# Reshaping a minibinder against a nucleoid-associated protein

A methionine sat midway along one helix of the binding site, its flexible, oily side chain lying between a glutamine one turn before it and a histidine one turn after. It belonged to our target, the nucleoid-associated protein OG900_12035 from Streptomycetaceae.

Here is the target: MDLDDGLDMDELLARARRVQQDMTRAHEELRAAHVQGTAGGGAVRAAVDGRGELQELVISSAVADPGNAQGLADLIVSAVRDAQRALVAQNEERLRPVLKALKTELGGFAG

And here is the starting minibinder, 73 residues long: SDEKVLKIIYSLFKILFYLYHLSKLNPADEEEVERDIAILARIILRLVRRNGVSPEEVEEAMREAAREVREEA

In silico complex, binder last:
Amino acid sequence: MDLDDGLDMDELLARARRVQQDMTRAHEELRAAHVQGTAGGGAVRAAVDGRGELQELVISSAVADPGNAQGLADLIVSAVRDAQRALVAQNEERLRPVLKALKTELGGFAG
Amino acid sequence: SDEKVLKIIYSLFKILFYLYHLSKLNPADEEEVERDIAILARIILRLVRRNGVSPEEVEEAMREAAREVREEA
């Protein structure tokens, strides 16, 4: 029974502040991301930041073959794409509990 | 109290703007984000109507929240 239309102002304020805190923390974590990807069994490693921008690239001498520049280029592209996929997965894992908390904490107040 | 209601509205706008910002960083489920925004909007409208909050007060809370999120982003 919802005698006050479910509007307990003290409870709503507390819940809104908790969700707000969770959102701020998630934002800082996503912004500070540094995520690695690999290709060629680890012969090429790339790292991207929270915006998905390439920050590091490490190439094993074993695949730095001047006779096959295209093969190396393909490995580099693959490693960068792997890092970007890992970033998306990490961001989804970090956001999932925050979005769940939003619905749990606030959904009942939407009337 | 009017002050408490305005604090709630401010916090809900901050959550809304953070949600938009986070969805830009990781556009995982646009439909879920839209539903969450709708939840926030319904709560704000309910508070505005029930407590007689003026349009000017709503606009000020919204502007302040947007400014704060912009600075933190």
């Amino acid at each position: 029974m919802d005698l006050d239309d479910g509007l307990d102002m003290d409870e709503l304020l507390a819940r809104a502040r908790r969700v707000q805190q969770d959102m701020t923390r998630a934002h800082e974590e996503l912004r500070a991301a540094h995520v690695q990807g690999t290709a060629g069994g680890g012969a090429v490693r790339a790292a991207v930041d929270g915006r998905g921008e390439l920050q590091e690239l490490v190439i094993s001498s074993a695949v730095a073959d001047p006779g096959n520049a295209q093969g190396l280029a393909d490995l580099i592209v693959s490693a960068v794409r792997d890092a970007q996929r890992a970033l998306v997965a990490q961001n989804e894992e970090r956001l999932r509990p925050v979005l769940k908390a939003l619905k749990t904490e606030l959904g009942g107040f939407a009337g | 109290s009017d002050e408490k209601v305005l604090k709630i509205i401010y916090s809900l706008f901050k959550i809304l703007f953070y949600l938009y910002h986070l969805s830009k960083l990781n556009p995982a489920d646009e439909e879920e984000v839209e539903r969450d925004i709708a939840i926030l909007a319904r709560i704000i409208l309910r508070l505005v109507r029930r407590n007689g909050v003026s349009p000017e007060e709503v606009e000020e809370a919204m502007r302040e929240a947007a400014r704060e999120v912009r600075e933190e982003a």

The binder's first helix ran along the target from Met9, past that methionine, Met23, to His27. Its second helix lay mainly against the target's stretch from Leu99 to Ala110. Every structure and outcome here came from computation, with nothing measured at the bench.

A script made each candidate by editing the best design so far, which we'll call the template. Edited residues always belong to the binder.

## 1. Lys7 to Tyr

We began with Lys7 to Tyr, replacing a lysine whose positive charge lay close to that of target Arg17. The candidate was predicted to bind more weakly.

The tyrosine rested on target Leu13, but binder Lys4 lost its contact with target Met9, and binder Ala28 with target Glu92. Removing the like charge was apparently not enough, and the bulky ring may have unsettled its neighbors.

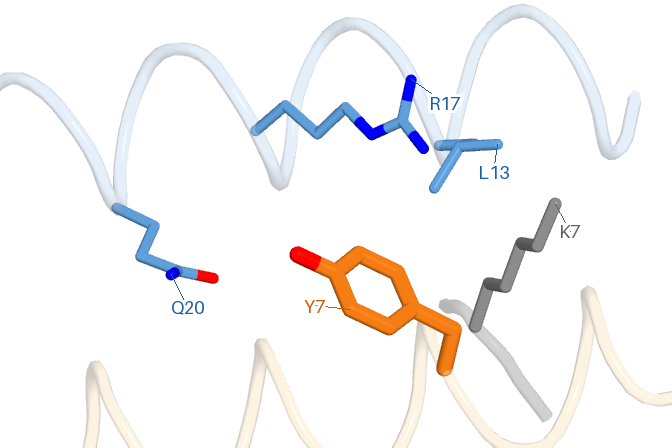
Lys7 to Tyr, with the old side chain gray, the new one orange, and target Leu13, Arg17 and Gln20 blue. Each close-up shows one of several predicted models, with close polar atoms joined by dashes; the text follows the consensus of the predictions, so the two can differ.

## 2. Leu22 to Ile and Ile43 to Val

Next came Leu22 to Ile with Ile43 to Val. The leucine had touched target His27 and Leu95, and the isoleucine target Leu106, Phe109 and Ala110. The pair came out far behind in the prediction.

No reliable bound arrangement emerged. One edit moved a branch point and the other removed a carbon, so either could have spoiled a close hydrophobic fit.

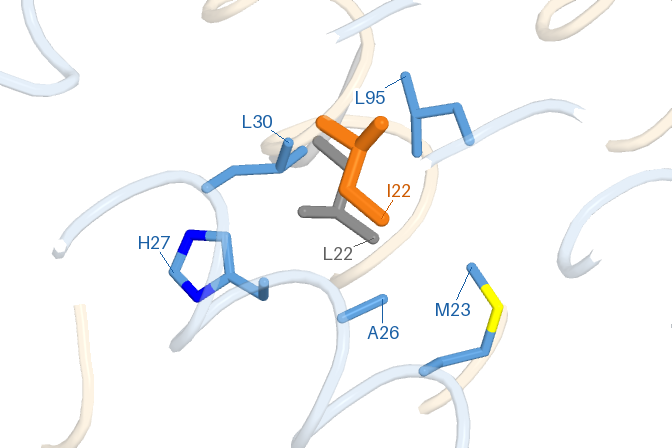
Leu22 to Ile, among target Met23, His27, Leu30 and Leu95.

## 3. Ile15 to Lys and Leu25 to Tyr

Ile15 to Lys changed a residue nestled among target Ala16, Val19, Gln20 and Met23, while Leu25 to Tyr changed one that only grazed target His27, Leu30 and Asn91. Together they were computed to be strongly unfavorable.

The binder could not be placed with confidence. Burying a charge in a mostly nonpolar patch was the likelier cause, though the tyrosine could have contributed.

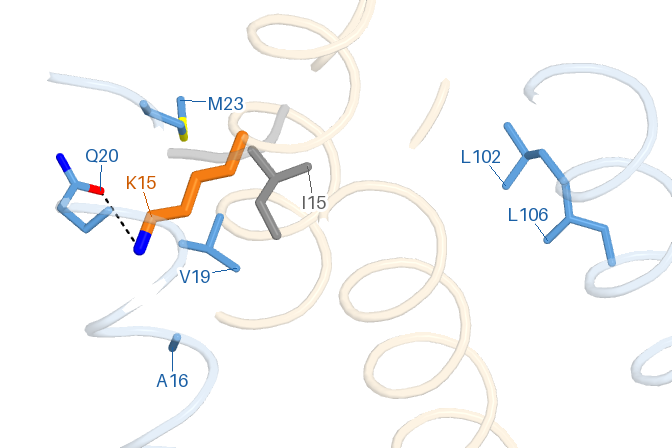
Ile15 to Lys, facing target Ala16, Val19, Gln20 and Met23.

## 4. Asn26 to Glu and Ala73 to Leu

This candidate combined Asn26 to Glu, in a loop against target Asn91, with Ala73 to Leu, where the binder's tip brushed target His27 and Arg31. It was predicted to bind far more weakly.

The complex was too uncertain to read. Perhaps the new carboxylate was repelled by nearby target Glu92, but the two edits could not be separated.

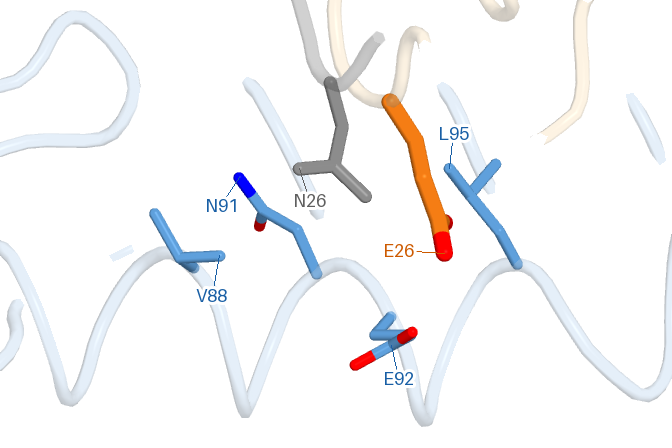
Asn26 to Glu, near target Val88, Asn91, Glu92 and Leu95.

## 5. Glu72 to Pro

What about Glu72 to Pro? The glutamate had made a backbone hydrogen bond to target Arg31. The prediction came out about level, and the template stayed.

Proline only skimmed target His27 and Arg31, and binder Ala28 parted from target Glu92. The lost hydrogen bond seemed to have been worth little.

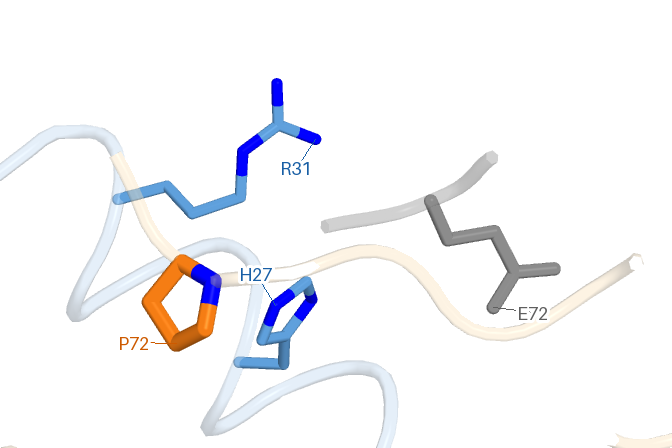
Glu72 to Pro beside target His27 and Arg31, with the old binder laid onto the new pose.

## 6. Ile15 to Asn and Asn26 to Glu

Ile15 to Asn was paired with Asn26 to Glu. The isoleucine had covered target Ala16, Val19, Gln20 and Met23, and the original asparagine had met target Asn91. The computed effect was strongly unfavorable.

There was no trustworthy complex to inspect. A polar residue at position 15 plausibly sacrificed hydrophobic packing, but Glu26 had also appeared in candidate 4 and remained a suspect.

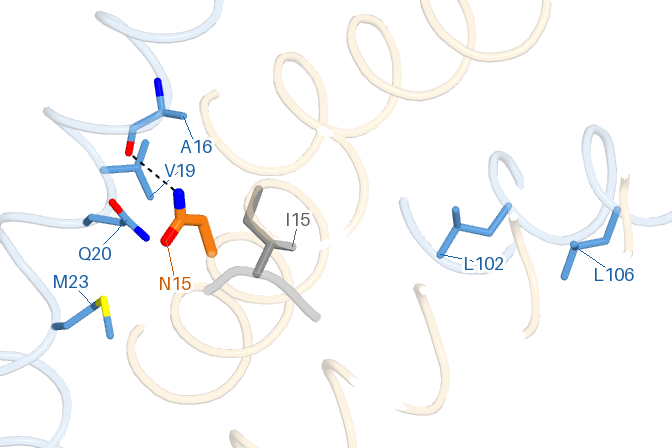
Ile15 to Asn, with target Ala16, Val19, Gln20 and Met23.

## 7. Glu72 to Ala

Glu72 to Ala revisited the residue whose backbone bonded to target Arg31. Predicted binding was essentially unchanged, and the edit was not kept.

Alanine made no lasting contact. Target Glu92 lost binder Ala28 and gained a like-charged neighbor in binder Asp29. As with proline, the glutamate looked dispensable.

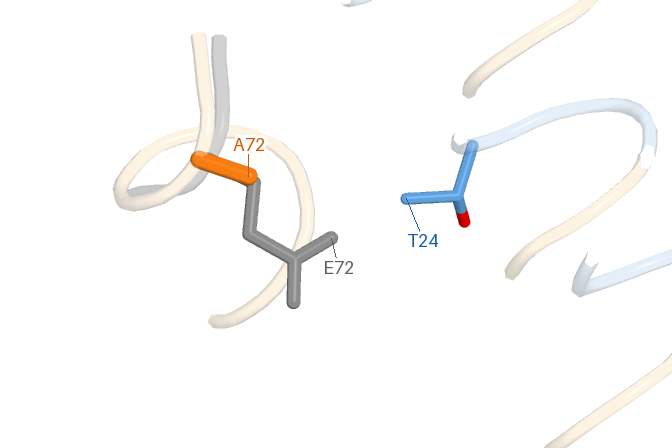
Glu72 to Ala, shown with target Thr24.

## 8. Leu19 to Trp

Leu19 to Trp enlarged a side chain that bridged target Met23 and Leu102. This candidate came out behind in the prediction.

Tryptophan kept target Met23 but exchanged Leu102 for Leu99. Binder Ile39 picked up target Leu102, and binder Ala28 left target Glu92. The large ring probably forced a less comfortable packing arrangement.

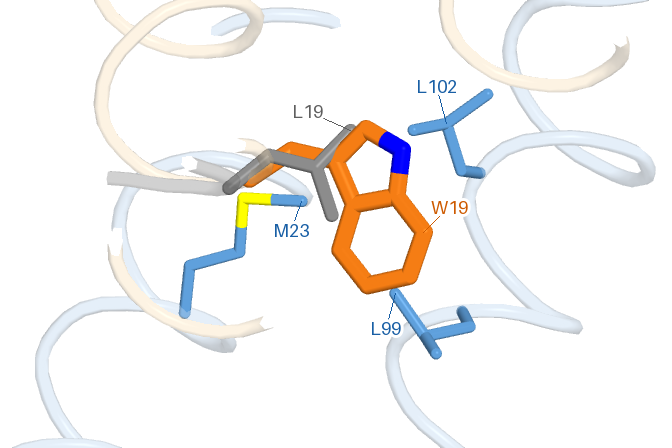
Leu19 to Trp, among target Met23, Leu99 and Leu102.

## 9. Arg46 to Phe

On the second helix, Arg46 to Phe replaced a residue that lay against target Leu7 and hydrogen-bonded to the backbone of target Asp5 and Phe109. The edit was computed to be unfavorable.

Phenylalanine retained only the leucine contact. Binder Ile39 gained target Gly107 and Ala110, while binder Asp29 replaced Ala28 near target Glu92. The likely cost was the hydrogen bonding, which a phenyl ring cannot supply.

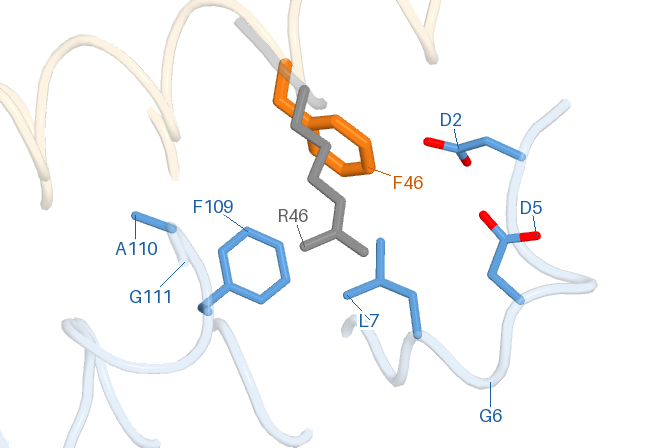
Arg46 to Phe, near target Asp5, Leu7, Phe109 and Ala110.

## 10. Lys7 to Glu and Tyr18 to Thr

Lys7 to Glu reversed the charge beside target Arg17, and Tyr18 to Thr removed a ring lying across target Met23, Thr24 and His27. The candidate was predicted to bind more tightly, and both edits entered the template.

Glu7 formed a salt bridge with target Arg17 and touched target Leu13. Thr18 kept just target Met23, and binder Ala28 lost target Glu92. Turning repulsion into attraction made chemical sense, as might relief of crowding, but this candidate alone could not divide the credit.

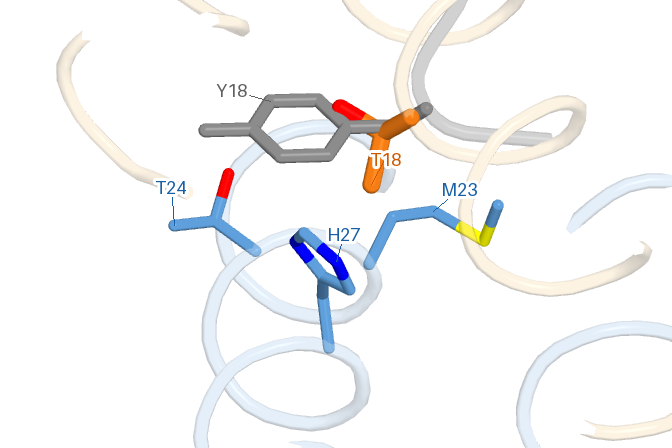
Tyr18 to Thr, opposite target Met23, Thr24 and His27.

## 11. Val33 to Ile

Val33 to Ile added a carbon to a residue with no consistent target contact. It finished far behind the new template in the prediction.

Isoleucine reached target Leu99, and binder Leu19 gained target Leu102. Those added contacts did not explain so large a setback.

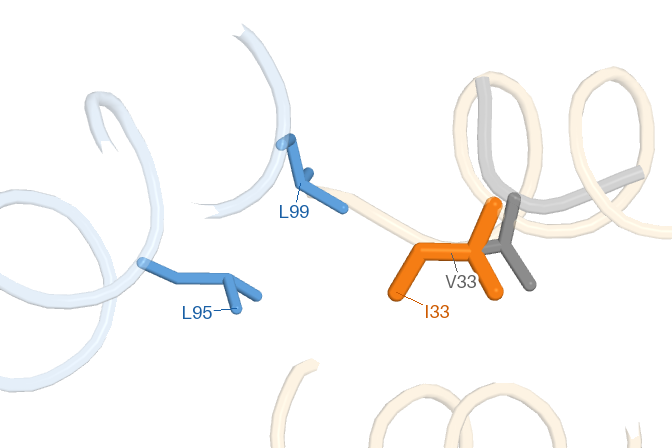
Val33 to Ile, near target Leu95 and Leu99.

## 12. Arg46 to Lys and Asn51 to Phe

Arg46 to Lys came with Asn51 to Phe. In this template, the arginine bonded to the backbone of target Phe109, and the asparagine scarcely reached target Met9. The pair was computed to be about neutral, so neither was carried forward.

Lysine preserved the hydrogen bond, Phe51 settled on target Leu7 and Met9, and binder Val5 also met that methionine. This fitted the idea that position 46 needed a hydrogen-bond donor, although the edits could have offset each other.

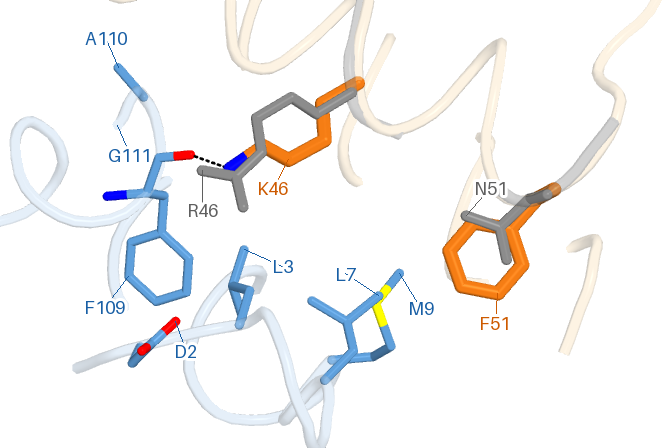
Arg46 to Lys and Asn51 to Phe, with target Leu7, Met9 and Phe109.

## 13. Thr18 to Tyr

Thr18 to Tyr restored the original ring where threonine touched target Met23, leaving binder Glu7 in place. The candidate was predicted to bind more weakly.

Tyrosine contacted target Met23 and His27, binder Leu19 gained target Leu102, and binder Arg50 formed a salt bridge with target Asp5. With position 18 now isolated, threonine earned credit of its own. A smaller residue perhaps let the helices seat better, since contacts alone did not account for the result.

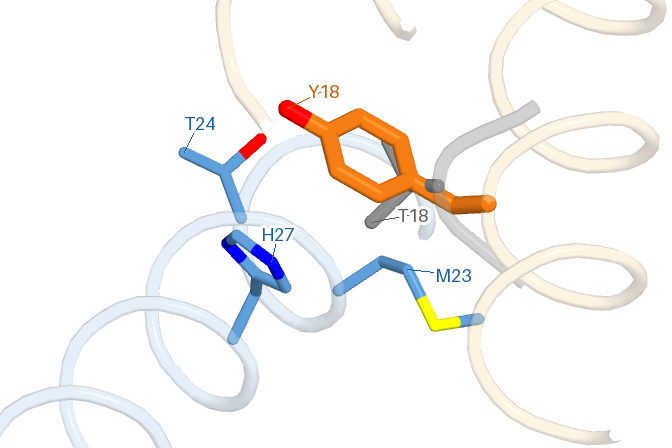
Thr18 to Tyr, opposite target Met23, Thr24 and His27.

## 14. His21 to Phe and Glu72 to Met

His21 to Phe altered a ring resting on target His27, and Glu72 to Met altered the residue whose backbone bonded to target Arg31. The combination was computed to be very unfavorable.

Phe21 hardly reached the target histidine, Met72 lay on target Thr24, and binder Leu22 gained target Leu30. Because position 72 had tolerated earlier edits, suspicion fell on losing His21, though the methionine was not cleared.

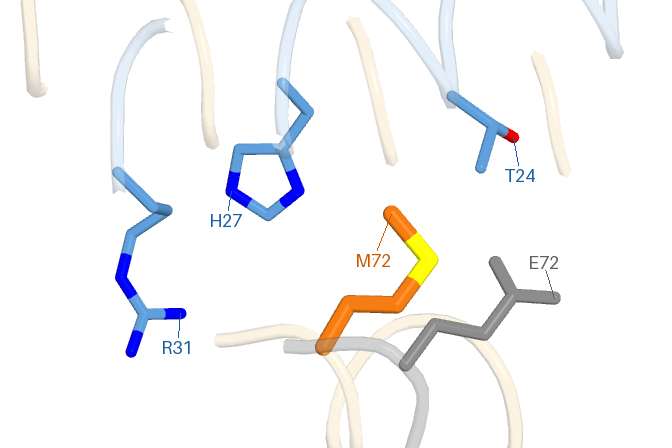
Glu72 to Met, near target Thr24, His27 and Arg31.

## 15. Glu7 to Leu and Arg42 to His

Then came Glu7 to Leu with Arg42 to His. The glutamate had touched target Leu13 and paired with target Arg17, while the arginine had leaned on target Ala110. The prediction put this candidate far behind.

It yielded no dependable binding geometry. Leucine could not keep the salt bridge, a plausible reason, but the shorter residue at position 42 may also have mattered.

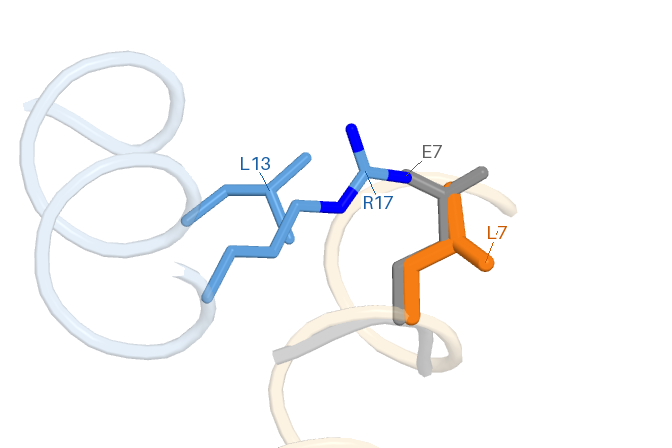
Glu7 to Leu, beside target Leu13 and Arg17.

## 16. Lys4 to Gln and Lys14 to Arg

Two lysines changed here, Lys4 to Gln and Lys14 to Arg. The first had lain against target Met9 and Asp10, forming a salt bridge with the latter, and the second against target Gln20. Much weaker binding was predicted.

Gln4 kept target Met9 and hydrogen-bonded to target Asp10, and Arg14 stayed on target Gln20. Binder Ser11 gained target Ala16, and binder Glu32 gained target Lys103. Trading a charge pair for a hydrogen bond may have hurt, though neither edit was tested alone.

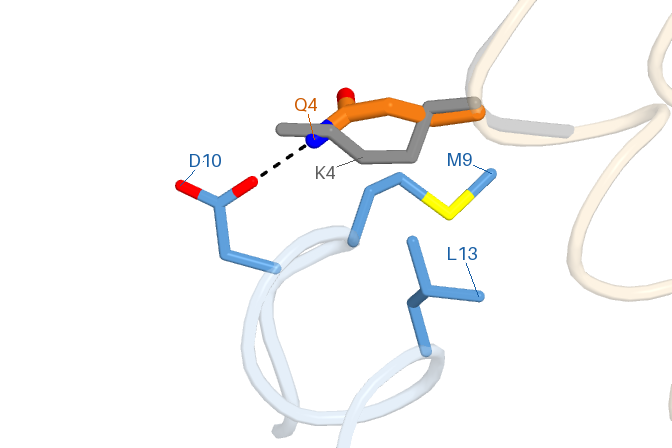
Lys4 to Gln, with target Met9, Asp10 and Leu13.

## 17. Leu40 to Phe

Leu40 to Phe put a ring where leucine made only glancing contact with target Leu106. The edit was computed to be highly unfavorable.

Phenylalanine pressed against target Leu102 and Leu106, but binder Leu22 lost target Met23 and binder Arg42 lost target Ala110. The ring may have acted as a wedge, loosening the interface on either side.

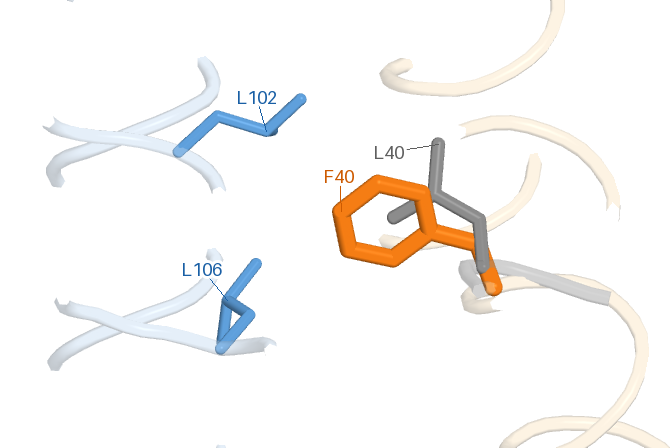
Leu40 to Phe, facing target Leu102 and Leu106.

## 18. Lys14 to Gln and Ala73 to Met

Lys14 to Gln removed a charge beside target Gln20, and Ala73 to Met lengthened the terminal residue that lightly touched target His27 and Arg31. This candidate was predicted to bind much more weakly.

Its position on the target was uncertain, leaving no contacts to explain why. Both positions had been edited in earlier setbacks, but never alone.

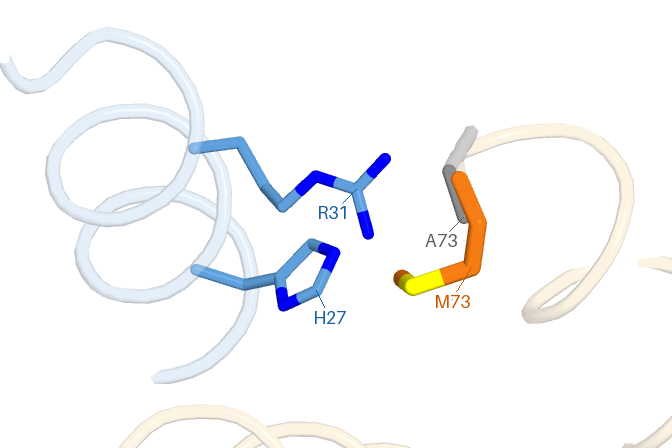
Ala73 to Met, near target His27 and Arg31.

## 19. Ser11 to Val

Ser11 to Val exchanged a small polar residue, hydrogen-bonded to target Gln20, for a branched nonpolar one. It came out ahead in the prediction and became the template.

Valine gave up the hydrogen bond and fitted against target Ala16, Arg17 and Gln20. Arginine and glutamine have nonpolar stems, and covering those along with the alanine probably outweighed a bond that water could replace.

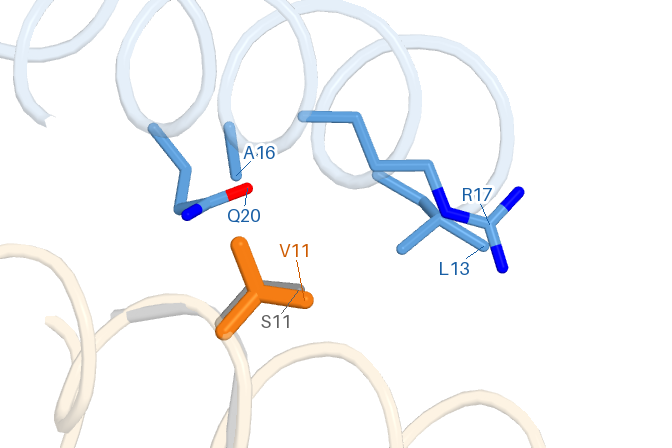
Ser11 to Val, among target Leu13, Ala16, Arg17 and Gln20.

## What the target asked of a binder

That candidate was the best overall. It carried Lys7 to Glu, Ser11 to Val and Tyr18 to Thr, had a confidently modelled interface, and was predicted to bind more tightly than the start.

Here is its sequence: SDEKVLEIIYVLFKILFTLYHLSKLNPADEEEVERDIAILARIILRLVRRNGVSPEEVEEAMREAAREVREEA

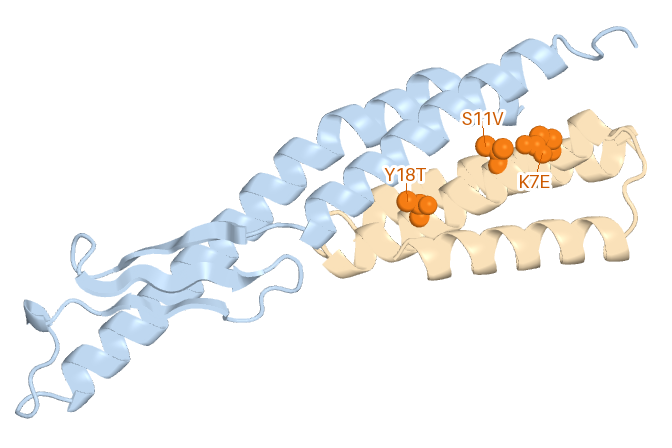
The final complex, with the target pale blue, the binder pale orange, and side chains that differ from the start as orange spheres.

So what did the predictions favor? At the center, they favored a stripe of aliphatic side chains. Binder Ile8, Val11, Ile15, Leu19 and Leu22 followed the target helix from Met9 to His27, with compact threonine preferred to tyrosine at position 18, beside target Met23. On the second helix, binder Ile43 covered target Leu106, Phe109 and Ala110, and binder Leu47 covered target Met9 and Leu12. Ile8 and Leu47 were never edited, so their roles rested on modelled contacts alone.

Around that stripe, the favored design had complementary polar groups: binder Lys4 for target Asp10, binder Glu7 for target Arg17, and a donor such as arginine at position 46 for the backbone of target Phe109. The evidence for the two salt bridges came from paired edits and was less direct.

The predictions argued against large aromatic rings at binder positions 7, 18, 19, 40 and 46, against isoleucine at 33, and, less certainly, against polar residues at 15 or glutamate at 26. Several larger side chains gained contacts and still fell behind. On this target, the predictions favored modest side chains that fitted the surface, with opposite charges paired along its edge.